# Mutations in a nanobody designed against a Cellvibrio japonicus nucleoside phosphorylase

The target is the pyrimidine/purine nucleoside phosphorylase of Cellvibrio japonicus. The site lies mostly on beta strands, with a few loop residues, and mixes aromatic and polar side chains.

Target sequence: MFKVNEYFDGAVKSIAFQTETLPATVGVMAKGSYEFGTSQKEYMTVVSGSLTVVLPGSDKAETFTQGQTFIVEANQRFNVTADVESSYLCCYE

Starting nanobody: QLQLVESGGGLVQAGGSMRLSCAASRNIDVDLVGWHRQAPGKQRELVAKILLEYTKYADSVKGRFTISRDNTKNTVYLQMNSLKVEDTAVYYCAAGEPHSIFTYWGQGTQVTVSS

Predicted complex (target, then binder):
């Protein structure tokens, strides 16, 4: 049975599933800005929309759109802005 | 709200085995769950983690410890084999959502390995 994870009072929601390799979530983000903390390495791929991210150790915002992937190491904090309602695949390691 | 309760700790001789259990107050099938430990005078360290079917271990316990879960009982286990005196620590179960830090922590269970 698939279950929904919710963040930021439901502004971000995801469903976890096991790929052939890593565990993953498919999620959606309402337009807005969010701060995430990590306990796992995350491979974030934008499925639809636009995510503008200030990655750990960077002072520049970078924008990722459909098909593009960014990586956040475990035990970091980072900010994500969904420029429009967006969807993503995140793999965890 | 999630409550985690560890059990199974105690005294064991070096070379022995022990299984820890972490019982959760709700379903944790899709949560990240980890076992951490803190030895006297040391920082708390992640020992093993499980998310869905994926497991990962600290180098110091790889090959000796196995994390597993029984989703029908909302319980995660740590099987500890070939125990060493340096494995002596308080062991904590922790959990959180995949995009989060470990938010929920148990009170810990003492494991003491005697020579």

All structures and binding outcomes here come from computation, and none has been measured. Numbering is sequential along each chain and follows no antibody scheme. Residues introduced by "target" belong to the enzyme, and all others to the nanobody, whose binding loops are CDR1, CDR2 and CDR3. The starting design is the first running best.

Step 1. L51F/S100R/I101L alters CDR2 and CDR3. L51 rests against target P23 and Y92, the S100 backbone hydrogen-bonds to target S39, and I101 touches target G37. The variant comes out ahead in the prediction and becomes the running best. F51 additionally reaches target A16 and Q40, R100 adds contact with target Y7 and a backbone bond to target G37, and L101 lies against target T38, N75 and R77. Broader packing may explain the gain, though no mutation is isolated.

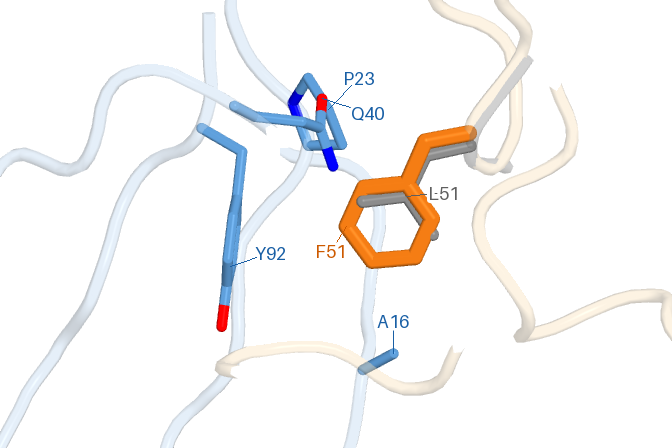
L51F beside target A16, P23, Q40 and Y92, with the old side chain gray, the new one orange and target residues blue. Here and below, any dashes link polar atoms that lie close in one sampled model; some don't hold up in repeat predictions, and the text doesn't count them.

Step 2. K49T replaces a CDR2 lysine that hydrogen-bonds to target Q40 and the backbone of target E93. The predicted result is about level, so the running best stays. T49 makes no lasting contact, but K56 takes over the bond to target E93, which may compensate.

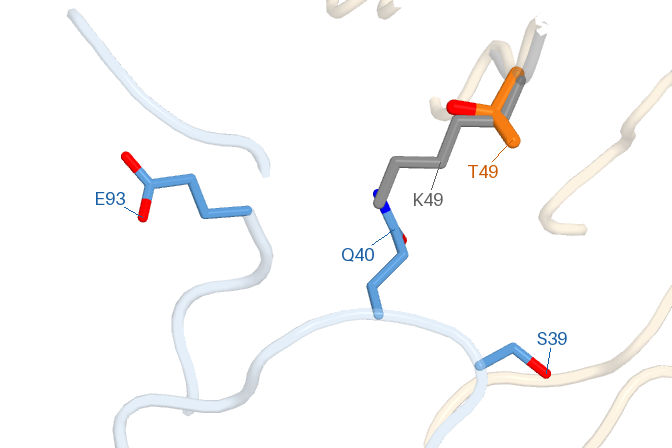
K49T with target S39, Q40 and E93.

Step 3. D29E/R100T/L101Q changes a CDR1 salt bridge partner of target K3, along with the CDR3 pair that meets target Y7, G37 to S39, N75 and R77. The prediction hardly moves, and the mutations are not kept. E29 retains the salt bridge, T100 bonds to target G37 and S39 through its backbone, and Q101 touches target G37. Position 100 appears to work mainly through its main chain.

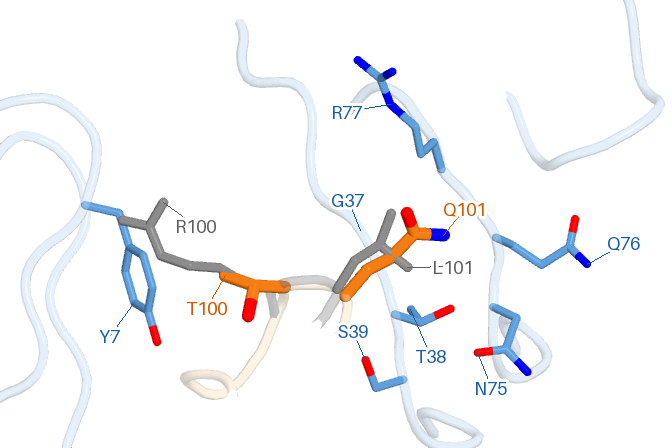
R100T/L101Q with target Y7, G37, T38, S39, N75, Q76 and R77.

Step 4. F51Q/L101N/F102T makes three hydrophobic residues polar. F51 meets target A16, P23, Q40 and Y92, L101 meets target T38, N75 and R77, and F102 lies on target S39. This design falls far behind in the prediction and is dropped. It has no reliable placement on the target, so lost nonpolar packing is only a plausible cause.

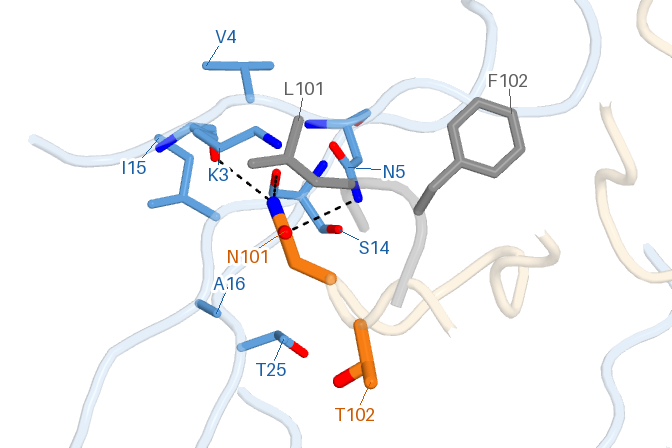
L101N/F102T, with the old binder superposed on the new pose, beside target K3, V4, N5, S14, I15, A16 and T25.

Step 5. Y54G removes a CDR2 ring that lies against target L22, P23 and E93. The prediction puts it ahead, making it the running best. G54 only grazes target Q18 and P23, and several contacts elsewhere disappear. The contacts do not explain the gain.

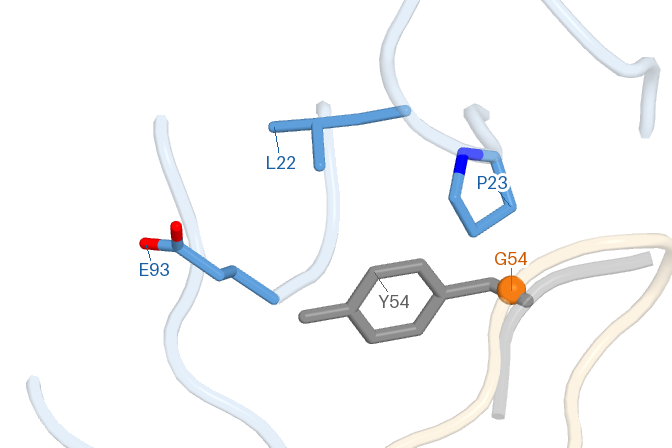
Y54G with target L22, P23 and E93.

Step 6. In L32V/E97L/T103S, the outgoing L32 of CDR1 touches target S39 and Q40, while in CDR3 E97 grazes target Y7 and T103 has no stable contact. The variant comes out far behind in the prediction and is set aside. No dependable complex is modelled, and the loss cannot be assigned to one mutation.

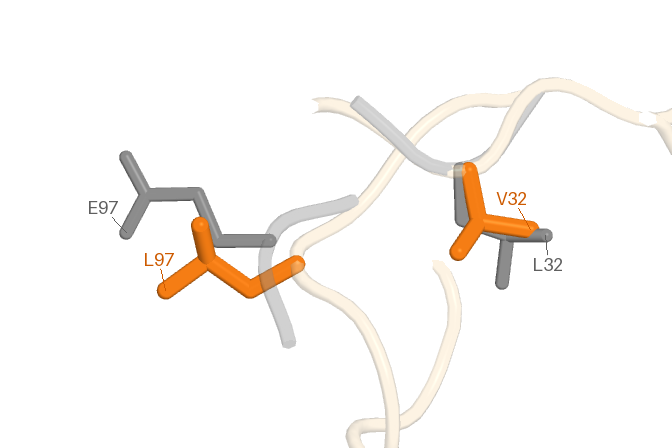
L32V/E97L, with the old binder superposed on the new pose and no target residue near enough to draw.

Step 7. G54Y/P98L/L101T restores the tyrosine and alters CDR3. G54 skims target Q18 and P23, P98 sits on target T25 and Y92 with a backbone bond to target Y7, and L101 touches target G37, T38 and R77. The prediction leaves this design far behind the running best. Y54 regains its earlier contacts, but L98 loses target T25, T101 barely reaches the surface, and H99 loses its bond to target Y92. Because proline restricts the backbone, a less well-held CDR3 is one possible cause.

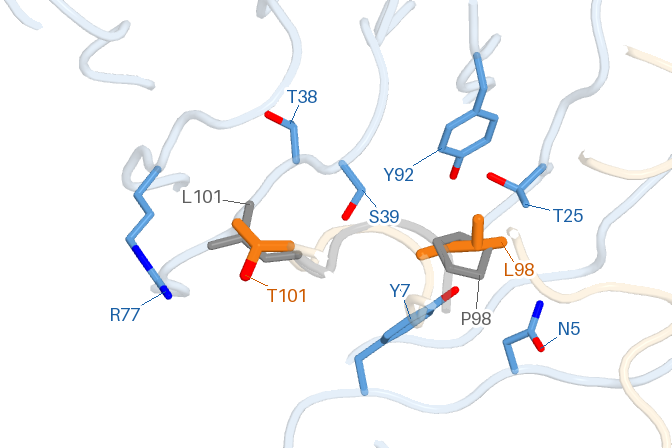
P98L/L101T with target N5, Y7, T25, T38, S39, R77 and Y92.

Step 8. K49Q/P98W/H99F replaces the lysine bonded to target Q40 and E93, the proline on target T25 and Y92, and the adjacent histidine. H99 sits among target Y7, F36, Y88 and C90 and hydrogen-bonds to target E42, Y88 and Y92. Far behind in the prediction, the variant is discarded. Its placement is uncertain, but phenylalanine lacks the ring nitrogens that suit this partly polar pocket, which may contribute.

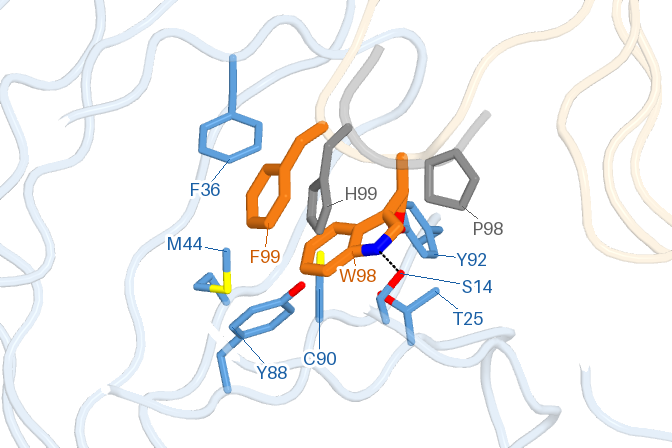
P98W/H99F with target S14, T25, F36, M44, Y88, C90 and Y92.

Step 9. T103S removes a methyl group from a residue with no stable target contact. It comes out behind in the prediction, and threonine stays. S103 also makes no lasting contact, while K49 loses its bond to target E93. The effect is presumably indirect, perhaps through support that beta-branched threonine gives the base of CDR3.

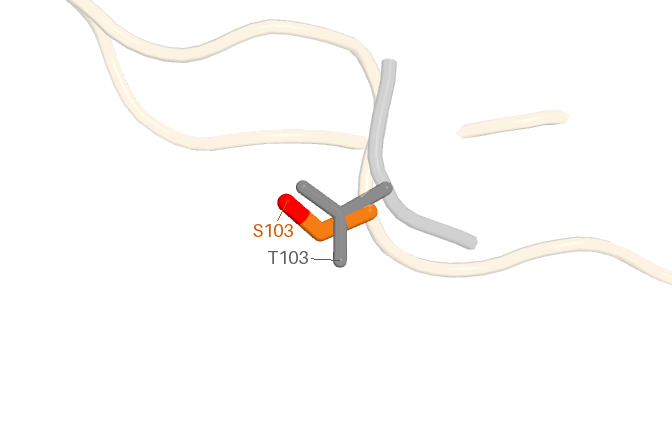
T103S, with no target residue near enough to draw.

Step 10. L32V/G96A/F102W centres on target S39, which both L32 and F102 touch. L32 also meets target Q40, and G96 has no stable contact. The combination moves ahead in the prediction and is the new running best. V32 keeps to target Q40, A96 grazes target S39, and W102 both lies against that serine and hydrogen-bonds to its backbone. The indole NH offers a donor that phenylalanine lacks, a plausible benefit that this step does not isolate.

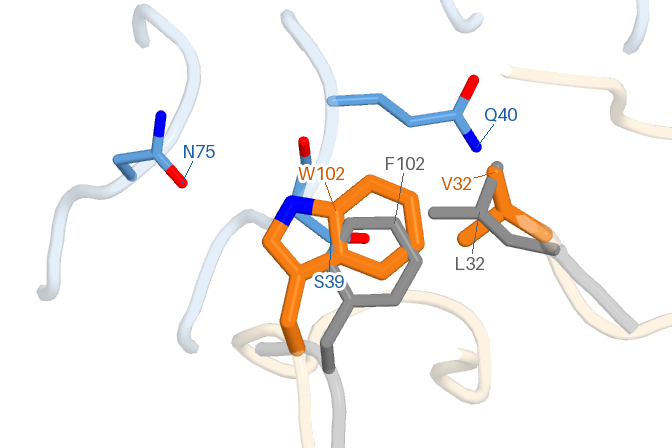
L32V/F102W with target S39, Q40 and N75.

Step 11. V30W/H99W/W102K changes the CDR1 valine on target A16, the pocket histidine and the tryptophan on target S39. In the prediction it lands far behind, and it is not kept. W30 touches target K3, and K102 finds no steady partner. W99 reaches target M29, M44 and F78 and still bonds to target E42, but no longer to target Y88 or Y92, while P98 leaves target T25 and Y92. The larger ring may displace the loop, although the other mutations could matter as much.

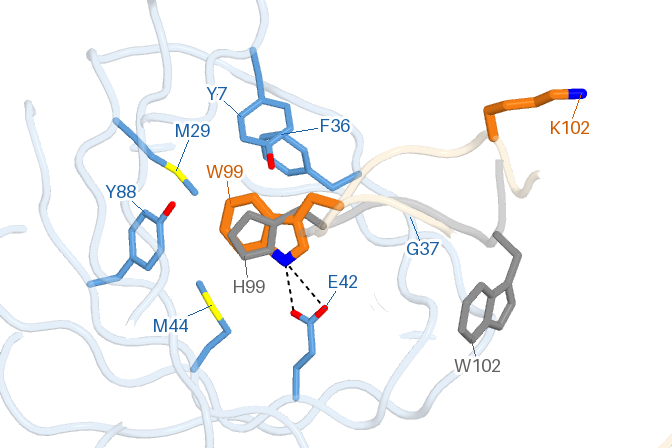
H99W/W102K with target Y7, M29, F36, G37, E42, M44 and Y88.

Step 12. R100S shortens a residue whose backbone bonds to target G37 and S39. The two designs are about level in the prediction, and arginine stays. S100 makes the same bonds, suggesting that neither length nor charge matters much here.

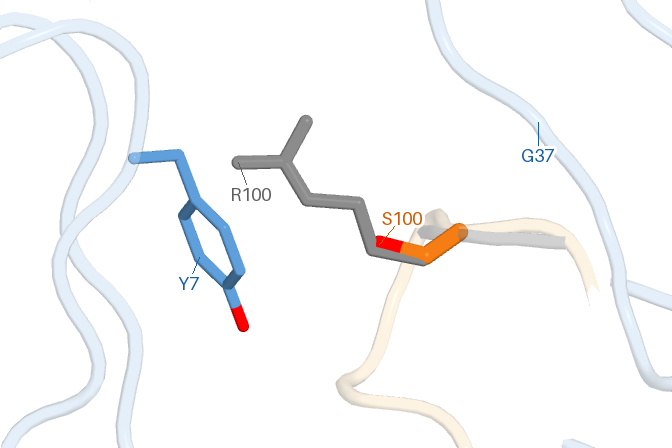
R100S with target Y7 and G37.

Step 13. V32L returns leucine to a position touching target Q40. The reversal comes out behind in the prediction, so valine remains. L32 adds contact with target S39, but W102 loses its bond to that residue's backbone. The smaller valine probably leaves room for the tryptophan to settle.

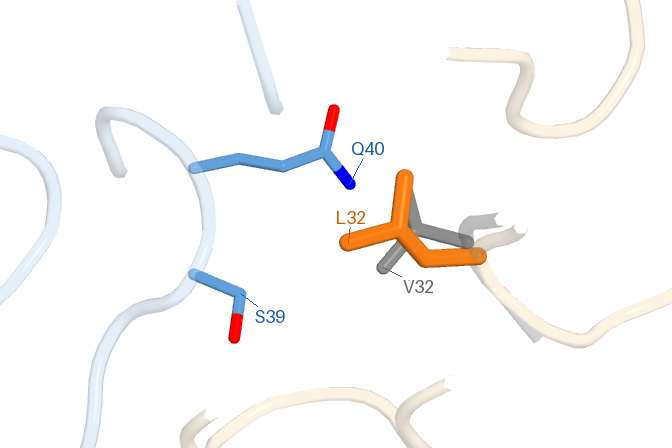
V32L with target S39 and Q40.

Step 14. F51L/G54Y/R100S restores three starting residues. F51 touches target P23, Q40 and Y92, G54 skims target Q18 and P23, and R100 bonds to target G37 and S39. The predicted outcome is roughly a tie, leaving the running best in place. L51 still covers target P23 and Y92, Y54 meets target L22, P23 and E93, and S100 keeps the backbone bonds. Either hydrophobic residue seems adequate at position 51.

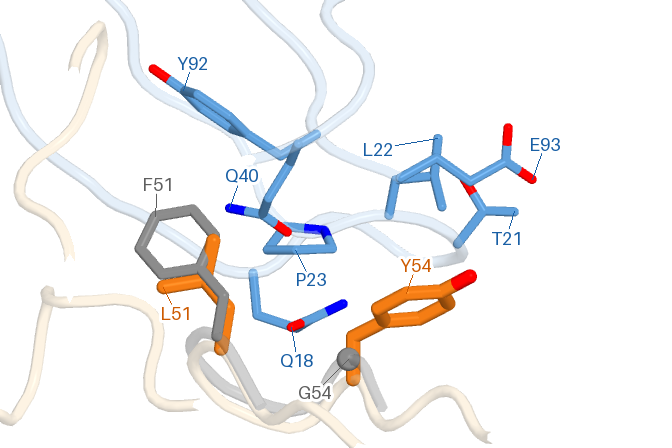
F51L/G54Y with target Q18, T21, L22, P23, Q40, Y92 and E93.

Step 15. V32S/K56N/A96N replaces the valine against target Q40 and two residues that graze target E93 and S39, respectively. The prediction places the variant far behind, and it is dropped. S32 hydrogen-bonds to target Q40 and N96 to target S39, but K49, R100 and W102 each lose a bond to one of those residues. The new polar groups may compete for partners that were already satisfied.

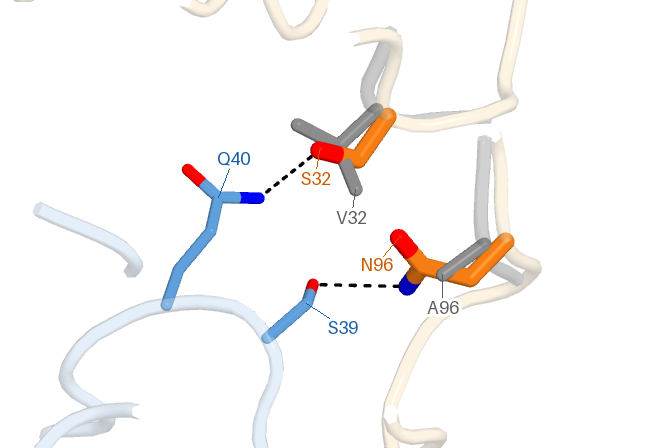
V32S/A96N with target S39 and Q40.

Step 16. L101Y puts a ring where leucine lies against target G37, N75 and R77. It falls behind the running best in the prediction. Y101 touches and hydrogen-bonds to target R77, yet the other packing goes, as does the bond from W102 to target S39. The bulkier side chain may shift its neighbour.

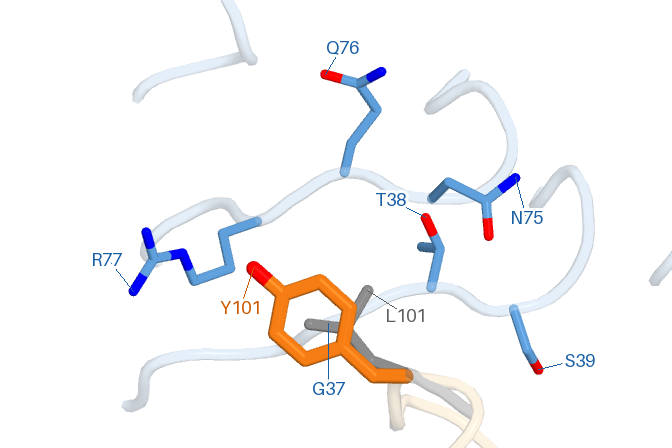
L101Y with target G37, T38, S39, N75, Q76 and R77.

Step 17. G54Y alone replaces the glycine near target Q18 and P23. The prediction is essentially unchanged, and glycine is retained. Y54 rests on target L22 and P23 without evident benefit, so the advantage of glycine in step 5 seems to depend on the surrounding sequence.

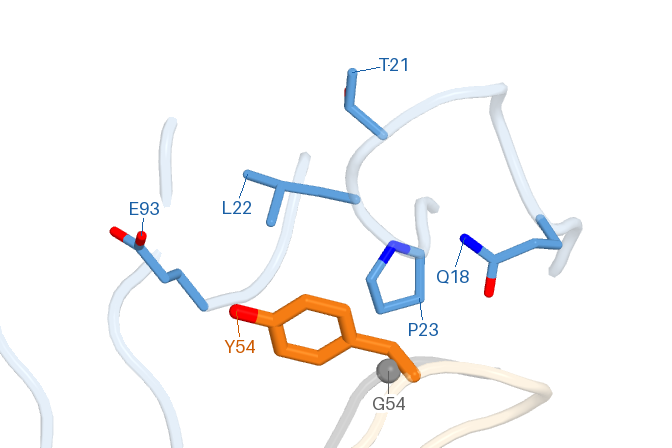
G54Y with target Q18, T21, L22, P23 and E93.

Step 18. E53H/H99L/R100Y changes a CDR2 residue that touches target Q18 and bonds to it through the backbone, together with the pocket histidine and the arginine paired with target G37 and S39. The design comes out far behind in the prediction and is discarded. No trustworthy pose emerges. Loss of the histidine's hydrogen bonds is a reasonable suspect, as in steps 8 and 11, but is not tested alone.

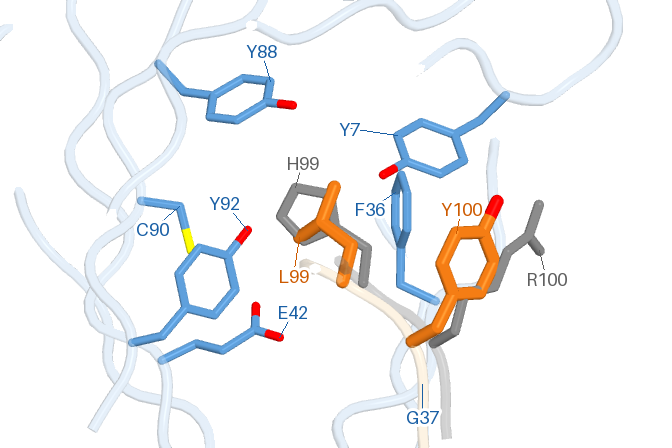
H99L/R100Y with target Y7, F36, G37, E42, Y88, C90 and Y92.

Step 19. F51L/R100S/L101I reverses step 1. F51 touches target P23, Q40 and Y92, R100 bonds to target G37 and S39, and L101 meets target G37, N75 and R77. The variant ends up behind in the prediction and is not kept. L51 and S100 behave as in step 14, while I101 touches only target G37. That comparison points to isoleucine. Since Q101 is tolerated in step 3 with similarly limited contact, branching next to the backbone may matter more than the lost packing.

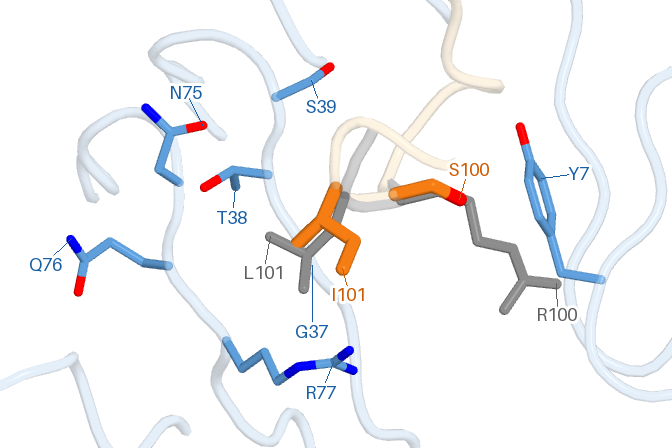
R100S/L101I with target Y7, G37, T38, S39, N75, Q76 and R77.

The overall best is the design from step 10, which carries L32V/L51F/Y54G/G96A/S100R/I101L/F102W. It comes out far ahead of the start in the prediction, with a confidently modelled interface.

Final nanobody: QLQLVESGGGLVQAGGSMRLSCAASRNIDVDVVGWHRQAPGKQRELVAKIFLEGTKYADSVKGRFTISRDNTKNTVYLQMNSLKVEDTAVYYCAAAEPHRLWTYWGQGTQVTVSS

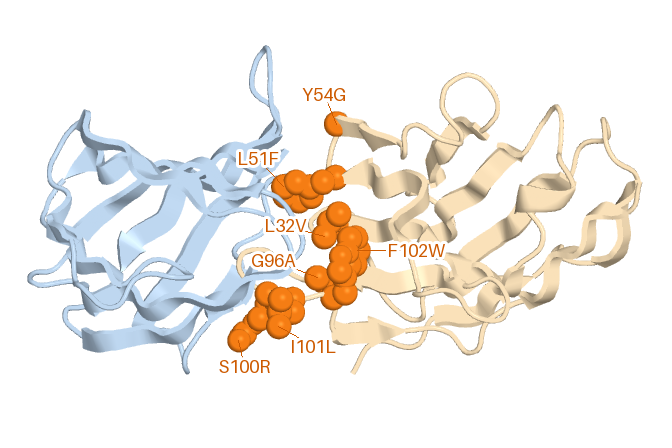
The whole final complex, with the target pale blue, the binder pale orange and side chains that differ from the start as orange spheres.

The predictions favor an interface carried by CDR3. P98 lies on target T25 and Y92, and H99 fills an aromatic pocket while bonding to target E42, Y88 and Y92. Every variant replacing either falls far behind, though always with other mutations present. Position 100 pairs its backbone with target G37 and S39 and accepts arginine, serine or threonine. Leucine is favored at 101 over tyrosine and probably over beta-branched residues. Around target S39 and Q40, the favored arrangement is tryptophan at 102 with small nonpolar residues at 32 and 96, and threonine is preferred to serine at 103.

Outside CDR3, the predictions favor a hydrophobic residue at 51 against target P23 and Y92, and accept either acidic residue at 29 opposite target K3. Position 49 tolerates threonine, and position 54 takes glycine or tyrosine in the final design. They argue against making several packing positions polar at once, and against new hydrogen bonds that come at the expense of the existing ones to target S39 and Q40.